Client: The target is small ribosomal subunit protein uS8: MMMDRIADMLTRIRNAQMAGIERIEMPASKTLLAMAELLKDEGYLGAVKAYNHKGHRFLRVTLRYDDEAKPIIREIKRISKSGRRVYVGADELPRVKNGYGVALISTSQGIMTDKKARSAQVGGEVLCTVF

The starting antibody Fv, numbered sequentially along each chain, is: VH: QVQLVQSGAEVKKPGASVKVSCKASGYTFTKYYMHWVRQAPGQGLEWMGRIDDGGSYTKYAPRLQDRVTMTRDTSTSTVYMELSSLRSEDTAVYYCARSEEDDPISISYWGQGTTVTVSS VL: DVVMTQSPLSLPVTLGQPASISCKSSQSLPGGHVVIYLNWFQQRPGQSPRRLIYEVSNRASGVPDRFSGSGSGTDFTLKISRVEAEDVGVYYCMQLIESPPTFGQGTRLEIK

A model of the two together, with the target as the first chain:
């Protein structure tokens, strides 16, 4: 069974936001935790916590809404997939919604935003875009 | 240390409004949600609502949503709860209560309470 | 709304003896890999509430180990292994899974 854990996380977030849910939990990995922490730092998520439950590692995230009860995350898209990876050089880093959104890039220096990757002059795999 | 200091007791007439303040100190104000919970004399606790860490999102108890407004002021580290169209059954002690950082919608640290009395 | 029902409502206890407080929800609170957000609060006479137990069984910071929580589904319990004079007050359970959060009606613990 081939599992795209990143796609699963993004789908859980999208579905929960449509239902107005404020907390969700999912199986964790180092990659998912790093991505969630970046989304928190950028203001898209409220809180991020890793925990253990019955011998398995889980990730809890808090979803954010604006003053009209609409999700803070307007769009969240999986870009690079296990069946079709997407890599870019430092000079090809995406600019999401004219800079109002972010892309999460997996680089040799770790997972970072497109803005940070640009300033560090590194490219990598484009995991997702968020607006 | 975490402190939540609420405004003083209020006496109001039916039909008026009350605005209770909750001033926070001892932590990073912008990282935590704030709840309001009230307790009528001799009664249990009733959740009134919460306001998120930035003040942009509020969720109110359905029974109160037409009468309650919560706001926050980051410059003074203060959260406000305003209840309008007061009735005698709104006589209660009103508490603010802060979340934990790793669970922003939790209810953890409580203020000292503010007594609001509604009488004619 | 989820209704939380506590029993007993009044609990006289001899110093040094155990105490047990029950809290039942009107619907099953989910488990599995989902954390059960069931909390216990203590309100001493003349004071604001303080959190004792969160997530069914975890003691909040500074809470003595004589307090413990357990339960699942609809049935939850707060236990005090040896009641001390400072434990006098009203105890509330609260669910924070379904909106709105709801409290039990309270259990008054007194020393006989």
């Amino acid at each position: 069974m081939m599992m795209d854990r990143i796609a699963d996380m993004l789908t859980r977030i999208r579905n929960a936001q449509m239902a107005g849910i404020e907390r969700i939990e999912m199986p964790a990995s180092k990659t998912l935790l790093a991505m969630a922490e970046l989304l928190k730092d950028e203001g898209y998520l409220g809180a991020v916590k890793a925990y253990n439950h019955k011998g398995h590692r889980f990730l809890r995230v808090t979803l954010r809404y604006d003053d009209e009860a609409k999700p803070i995350i307007r769009e969240i898209k999986r870009i690079s997939k296990s069946g079709r990876r997407v890599y870019v050089g430092a000079d090809e880093l995406p600019r999401v919604k004219n800079g109002y959104g972010v892309a999460l890039i997996s680089t040799s220096q770790g997972i970072m935003t497109d803005k940070k990757a640009r300033s560090a002059q590194v490219g990598g795999e484009v995991l997702c875009t968020v607006f | 240390q975490v402190q939540l200091v609420q405004s003083g007791a209020e006496v109001k007439k039916p039909g008026a409004s009350v605005k209770v303040s909750c001033k926070a100190s001892g932590y990073t104000f912008t990282k935590y949600y704030m709840h309001w919970v009230r307790q009528a004399p001799g009664q249990g606790l009733e959740w009134m609502g919460r306001i998120d860490d930035g003040g942009s999102y509020t969720k109110y108890a359905p029974r109160l949503q037409d009468r309650v407004t919560m706001t926050r002021d980051t410059s003074t580290s203060t959260v406000y709860m305003e209840l309008s169209s007061l009735r005698s059954e709104d006589t209660a002690v009103y508490y603010c209560a802060r979340s934990e950082e790793d669970d922003p919608i939790s209810i953890s640290y409580w203020g000292q309470g503010t007594t609001v009395t509604v009488s004619s | 709304d989820v209704v939380m029902t506590q029993s007993p409502l009044s609990l006289p206890v001899t110093l040094g003896q155990p105490a047990s407080i029950s809290c039942k929800s009107s619907q099953s609170l989910p488990g599995g890999h989902v954390v059960i957000y069931l909390n216990w609060f203590q309100q001493r006479p003349g004071q604001s509430p303080r959190r004792l137990i969160y997530e069914v069984s975890n003691r909040a910071s500074g809470v003595p180990d004589r307090f413990s929580g357990s339960g699942s589904g609809t049935d939850f319990t707060l236990k005090i292994s040896r009641v001390e004079a400072e434990d006098v007050g009203v105890y509330y359970c609260m669910q924070l899974i379904e909106s709105p959060p709801t409290f039990g009606q309270g259990t008054r613990l007194e020393i006989k």

Consultant: Every structure and outcome here comes from a computational prediction, not an assay.

Client: Does heavy-chain Tyr57Phe improve binding to the target?

Consultant: No, it's predicted to be roughly neutral. Either ring at this CDR-H2 position rests against target Tyr65, which suggests the hydroxyl adds little. The starting design remains the template, the best design so far, on which the next step builds.

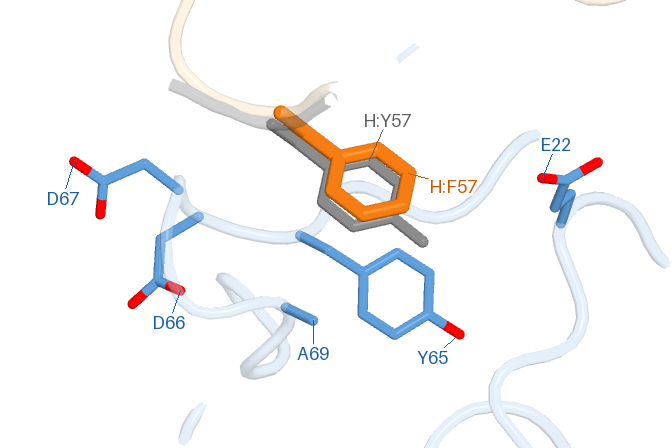
Heavy-chain Tyr57Phe, with the old side chain gray, the new one orange, and target Glu22, Tyr65, Asp66, Asp67 and Ala69 blue. Dashes in these pictures mark polar contacts in a single prediction; the text follows the consensus of the predictions, so the two can differ.

Client: Evaluate heavy-chain Ile105Gln: better binder, worse binder, or equivalent?

Consultant: A far worse binder, by prediction. In CDR-H3, Ile105 lies against target Glu22 and Arg23, whereas the glutamine variant has no reliable placement on the target. This particular template may depend on a nonpolar side chain covering the carbon stems of those charged residues.

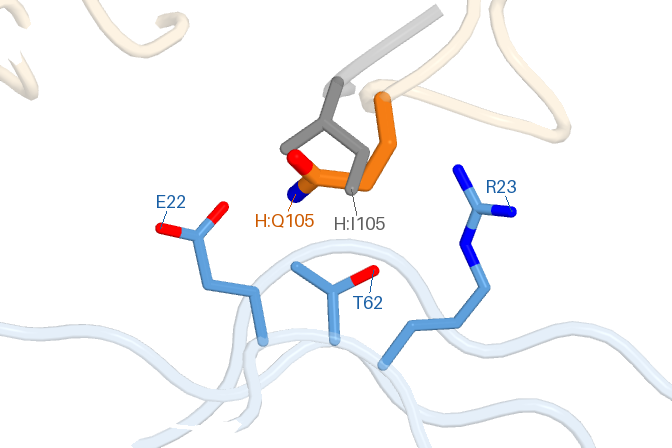
Heavy-chain Ile105Gln with target Glu22, Arg23 and Thr62.

Client: Is the light-chain Val34Pro variant worse at binding than the template?

Consultant: No, it's predicted to be better, and it becomes the template. Val34 in CDR-L1 only grazes target Glu25, and proline makes no steady contact. Elsewhere, light-chain Ile97 gains a backbone hydrogen bond with target Glu22, and heavy-chain Pro104 replaces its neighbor Asp102 against target Lys49. Proline restricts the backbone, so it may help by shaping the loop.

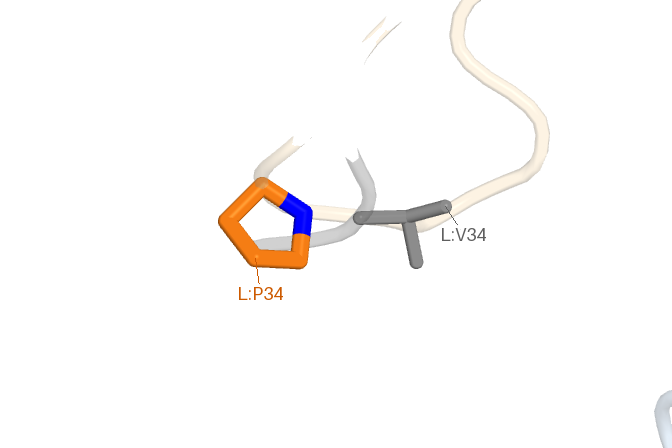
Light-chain Val34Pro, with the old binder laid onto the new pose.

Client: Describe how the variant with heavy-chain Ile105Leu and light-chain Tyr37Met binds compared with the template.

Consultant: It's predicted to bind more weakly, so neither mutation is kept. Leu105 still meets target Glu22 and Arg23. Met37 in CDR-L1 touches target Arg23 but lacks tyrosine's hydrogen bonds to target Glu25 and Arg60. The binder shifts, and heavy-chain Lys59 loses its salt bridge to target Glu22. These polar losses may matter, but this step cannot separate the two mutations.

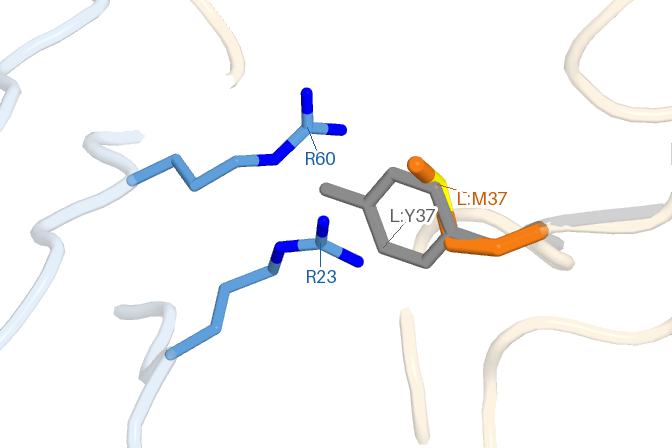
Light-chain Tyr37Met with target Arg23 and Arg60, the old binder laid onto the new pose.

Client: Does light-chain Tyr37Leu improve binding?

Consultant: No, it makes predicted binding far worse. Tyrosine lies along target Arg23 and Glu25 and hydrogen-bonds to Glu25 and Arg60; with leucine, no dependable complex emerges. A short, branched, nonpolar side chain may fit this charged patch poorly.

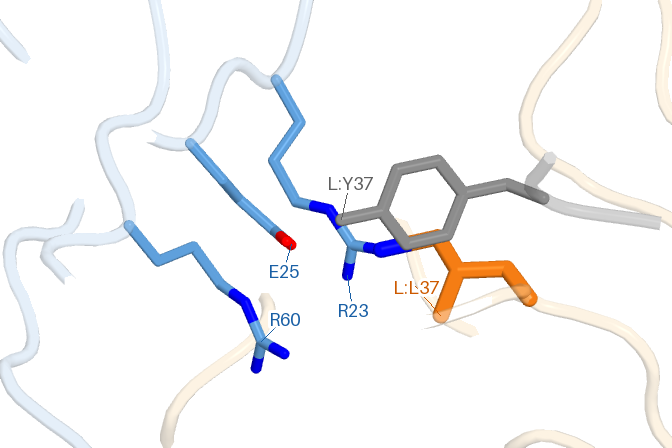
Light-chain Tyr37Leu with target Arg23, Glu25 and Arg60.

Client: Evaluate heavy-chain Asp103Arg: better, worse, or equivalent?

Consultant: Far worse in the prediction. Asp103 in CDR-H3 forms a salt bridge with target Arg23 and sits against target Arg60, while the variant finds no convincing binding position. Repulsion is the likely cause, since the mutation puts a positive charge beside two arginines.

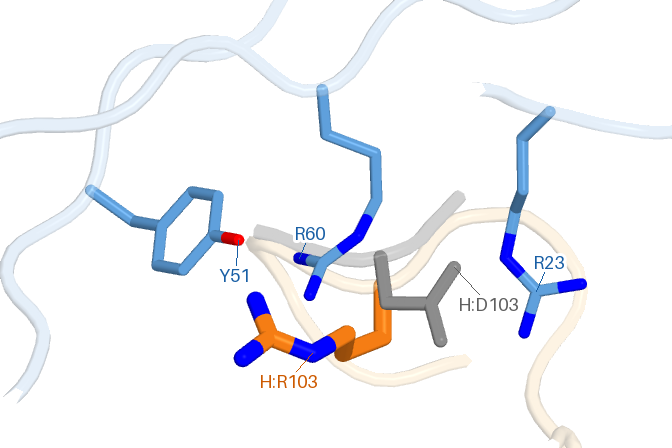
Heavy-chain Asp103Arg laid onto the earlier pose, with target Arg23, Tyr51 and Arg60.

Client: Is the variant with heavy-chain Ile105Leu and light-chain Leu96Asp worse at binding than the template?

Consultant: No, it's predicted to be better, and both mutations carry forward. Leu105 preserves the contacts with target Glu22 and Arg23. Asp96 in CDR-L3 keeps the backbone hydrogen bond to target Arg23 and adds a salt bridge to it. The binder shifts, pairing heavy-chain Asp53 with target Arg64 and the backbone of heavy-chain Ser56 with that of target Asp67, while light-chain Ile97 loses its backbone bond. The added charge pairing is a plausible reason, though neither mutation is tested alone.

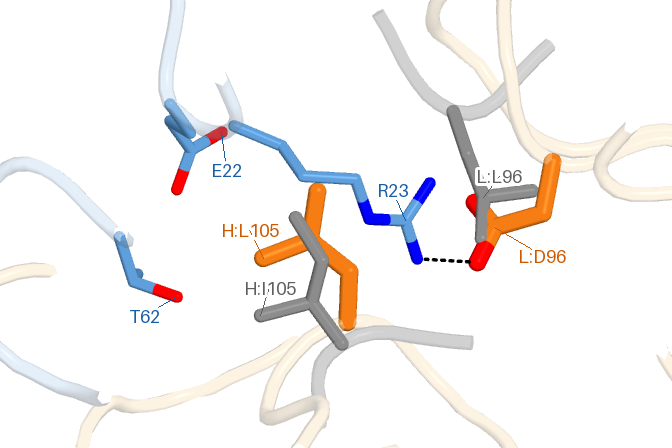
Heavy-chain Ile105Leu and light-chain Leu96Asp with target Glu22, Arg23 and Thr62.

Client: How does the variant with heavy-chain Ser106Thr and light-chain Asp96Pro bind compared with the template?

Consultant: Far more weakly, as modelled. Ser106 in CDR-H3 only brushes target Arg23, while Asp96 holds it by both side chain and backbone. The variant cannot be placed reliably. Proline removes the charge and may distort the loop, but threonine's extra bulk could also contribute.

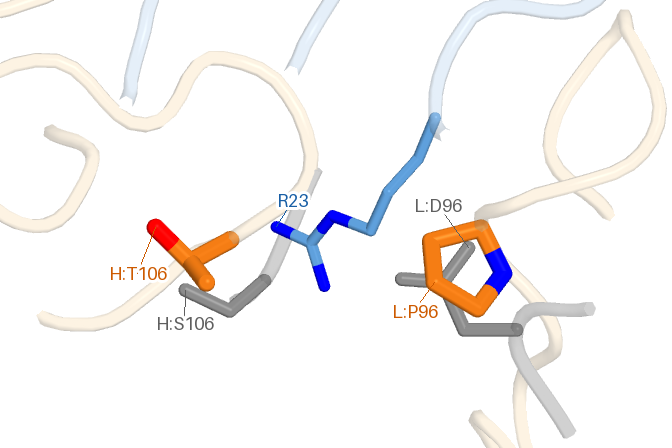
Light-chain Asp96Pro and heavy-chain Ser106Thr with target Arg23.

Client: Do heavy-chain Asp53Glu and Lys59Val together improve binding?

Consultant: No, they're predicted to be roughly neutral, so the template stays. In CDR-H2, the longer acid at 53 switches its salt bridge from target Arg64 to Lys40, and valine gives up lysine's bridge to target Glu22. The binder shifts, and heavy-chain Tyr33 gains a hydrogen bond to the backbone of target Ala47. Gains and losses may cancel.

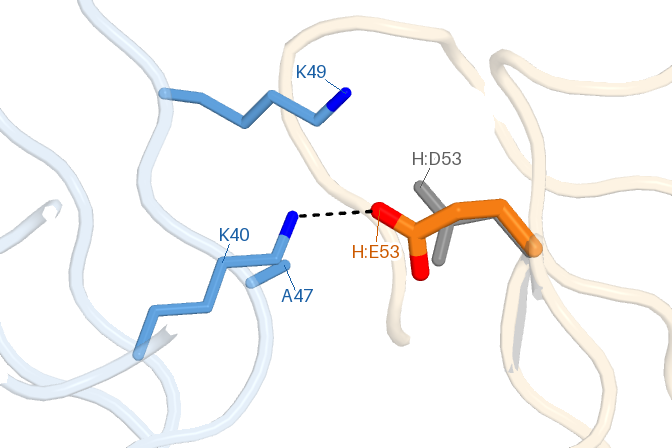
Heavy-chain Asp53Glu with target Lys40, Ala47 and Lys49, the old binder laid onto the new pose.

Client: Evaluate light-chain His33Asn: better, worse, or equivalent?

Consultant: Equivalent, by prediction, and not kept. His33 in CDR-L1 leans on target Glu25 and hydrogen-bonds to it, while the smaller asparagine hardly reaches it. The binder shifts, separating heavy-chain Asp53 from target Arg64, but new contacts, including heavy-chain Tyr57 against that arginine, may compensate.

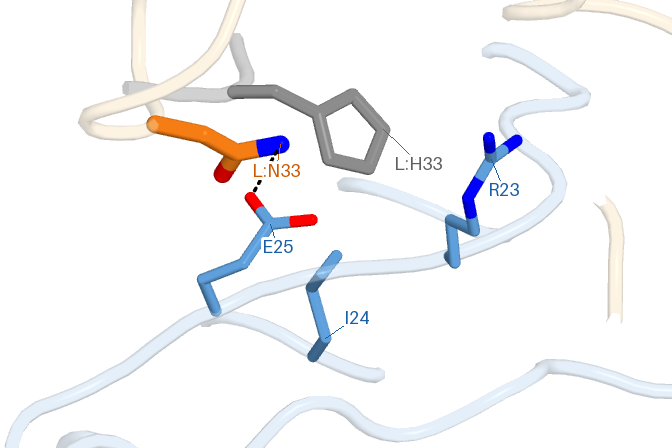
Light-chain His33Asn with target Arg23, Ile24 and Glu25, the old binder laid onto the new pose.

Client: Is the heavy-chain Gly54Leu variant worse at binding than the template?

Consultant: No, its predicted binding is better, and it becomes the template. Glycine and leucine at this CDR-H2 position both only skim target Arg64, so the contacts don't explain the gain. Replacing glycine might make the loop less flexible.

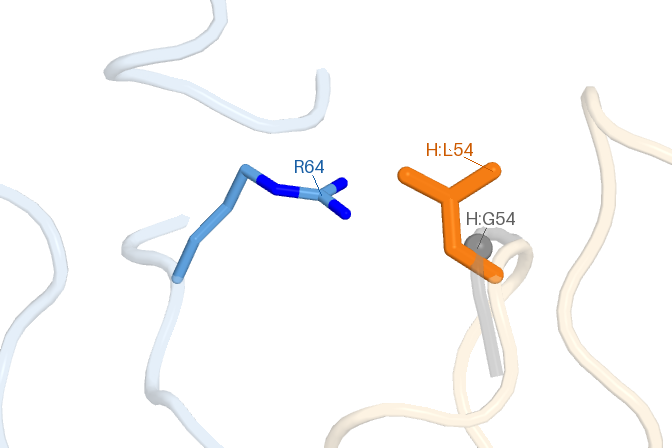
Heavy-chain Gly54Leu with target Arg64.

Client: Describe how the light-chain Ile97Gln variant binds compared with the template.

Consultant: It's expected to bind about as well, and the template stays. Neither residue at this CDR-L3 position holds a lasting contact with the target here, which probably explains why a polar side chain can replace a nonpolar one.

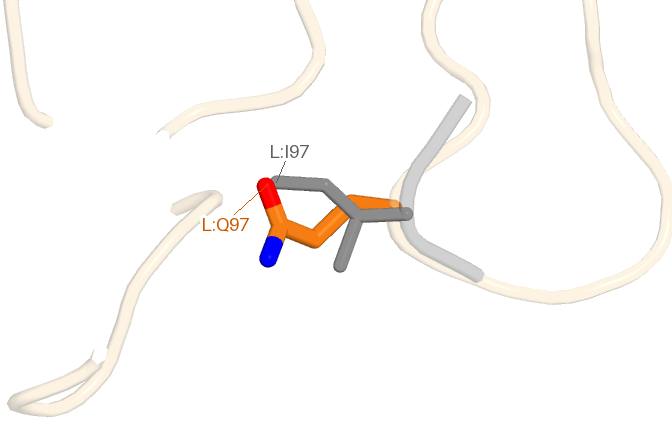
Light-chain Ile97Gln, with no target residue close enough to draw.

Client: Does heavy-chain Asp53Leu improve binding?

Consultant: No, it makes predicted binding worse. Aspartate's salt bridge to target Arg64 disappears, and leucine finds no steady partner. Heavy-chain Ser56 also loses its backbone bond with target Asp67. Since glutamate here found a target lysine, the position seems to suit an acid that can reach a basic residue.

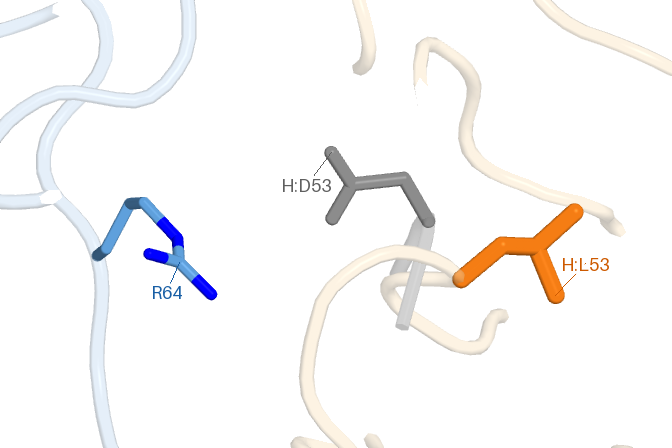
Heavy-chain Asp53Leu with target Arg64.

Client: Evaluate light-chain Tyr37Met on its own: better, worse, or equivalent?

Consultant: Equivalent in the prediction, so tyrosine stays. Methionine loses the hydrogen bonds to target Glu25 and Arg60 but still lies along target Arg23 and Arg60. Those bonds appear dispensable in this template. A flexible, unbranched chain may follow the arginines better than leucine does, although leucine was tried in an earlier template, which may be less forgiving.

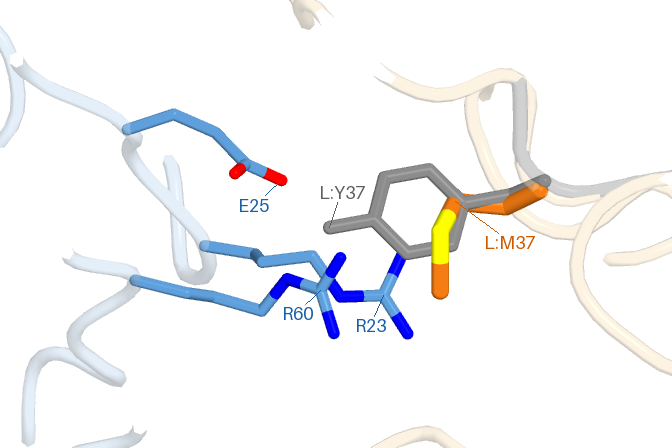
Light-chain Tyr37Met with target Arg23, Glu25 and Arg60.

Client: Is the heavy-chain Tyr33Pro variant worse at binding than the template?

Consultant: Yes, it's predicted to be worse. Tyr33 in CDR-H1 makes only glancing contact with target Thr62, and proline makes none that persists, so direct contacts explain little. Proline may disturb the backbone, or the ring may support neighboring loops.

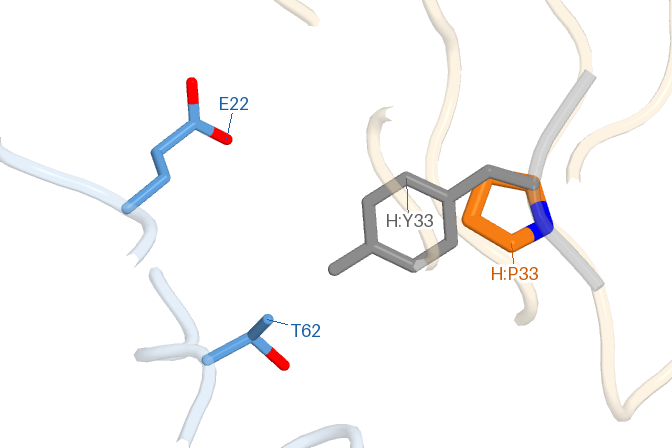
Heavy-chain Tyr33Pro with target Glu22 and Thr62.

Client: How does the heavy-chain Leu105Gln variant bind compared with the template?

Consultant: About the same, as modelled, so leucine stays. Glutamine gives up leucine's contact with target Glu22 but remains against target Arg23 and hydrogen-bonds to its backbone. The same residue fares far worse in the starting design. Perhaps the interactions gained since, such as the light-chain Asp96 salt bridge, hold the complex well enough to accommodate it.

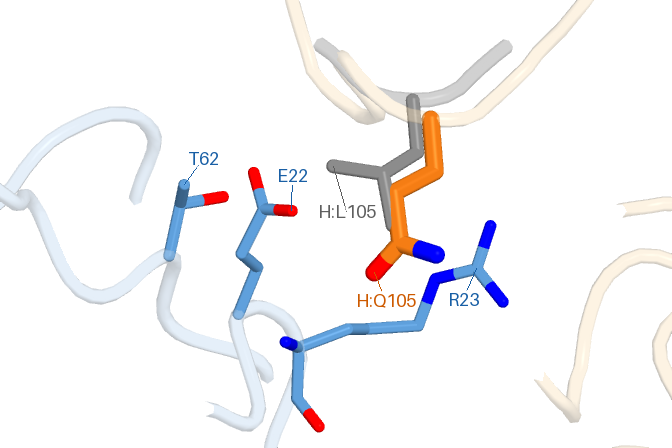
Heavy-chain Leu105Gln with target Glu22, Arg23 and Thr62.

Client: Does heavy-chain Asp102Thr improve binding?

Consultant: No, it's computed to be roughly neutral and isn't kept. Threonine at this CDR-H3 position loses the salt bridge to target Lys49, yet still touches that lysine and retains the backbone hydrogen bond to target Arg60. The charge itself seems to add little.

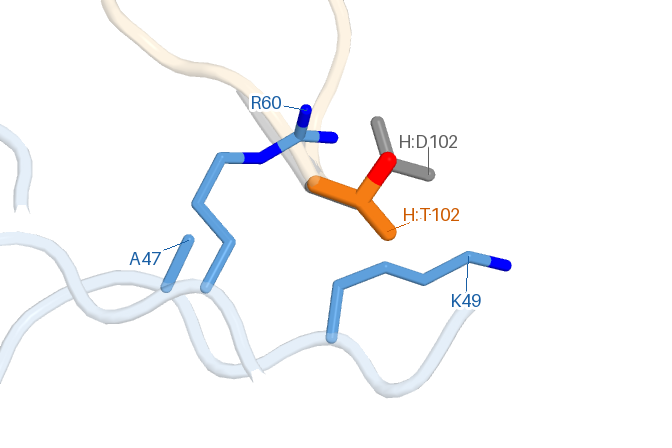
Heavy-chain Asp102Thr with target Ala47, Lys49 and Arg60.

Client: Which design ranks best overall?

Consultant: The one carrying heavy-chain Gly54Leu and Ile105Leu with light-chain Val34Pro and Leu96Asp. It's predicted to bind far better than the start, with a confidently modelled interface. In this complex, light-chain Pro34 does reach the target, touching Glu25 and Phe58 and making a backbone hydrogen bond to His53.

Its sequence is: VH: QVQLVQSGAEVKKPGASVKVSCKASGYTFTKYYMHWVRQAPGQGLEWMGRIDDLGSYTKYAPRLQDRVTMTRDTSTSTVYMELSSLRSEDTAVYYCARSEEDDPLSISYWGQGTTVTVSS VL: DVVMTQSPLSLPVTLGQPASISCKSSQSLPGGHPVIYLNWFQQRPGQSPRRLIYEVSNRASGVPDRFSGSGSGTDFTLKISRVEAEDVGVYYCMQDIESPPTFGQGTRLEIK

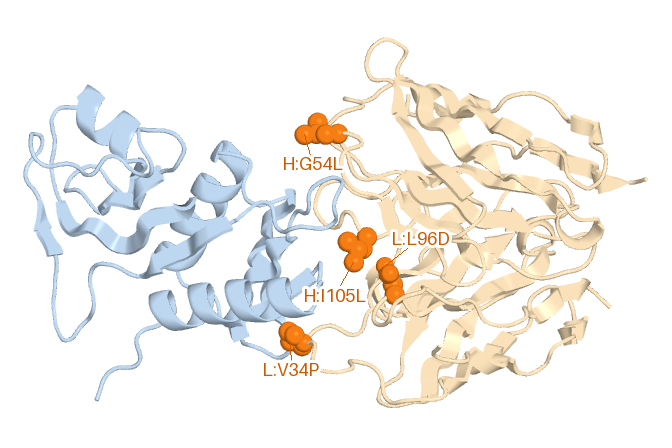
The whole final complex, target pale blue and binder pale orange, with side chains that differ from the start as orange spheres.

Client: What does this target want from a binder?

Consultant: The predictions favor acids facing its arginines: heavy-chain Asp103 and light-chain Asp96 at target Arg23, and heavy-chain Asp53 at target Arg64. Light-chain Glu55 pairs with target Arg60 and heavy-chain Arg50 with target Glu22, though neither is varied. Not every salt bridge appears necessary, since variants lacking that of heavy-chain Lys59 or Asp102 rank about the same.

Around the charges, they favor side chains that lie along the target's arginines: tyrosine at light-chain 37 and leucine at heavy-chain 105, with methionine and glutamine, respectively, tolerated in the best template. They also favor light-chain Pro34 and heavy-chain Leu54, possibly for loop shape.

They disfavor arginine at heavy-chain 103, leucine at heavy-chain 53 or light-chain 37, proline at heavy-chain 33, and light-chain Pro96 combined with heavy-chain Thr106.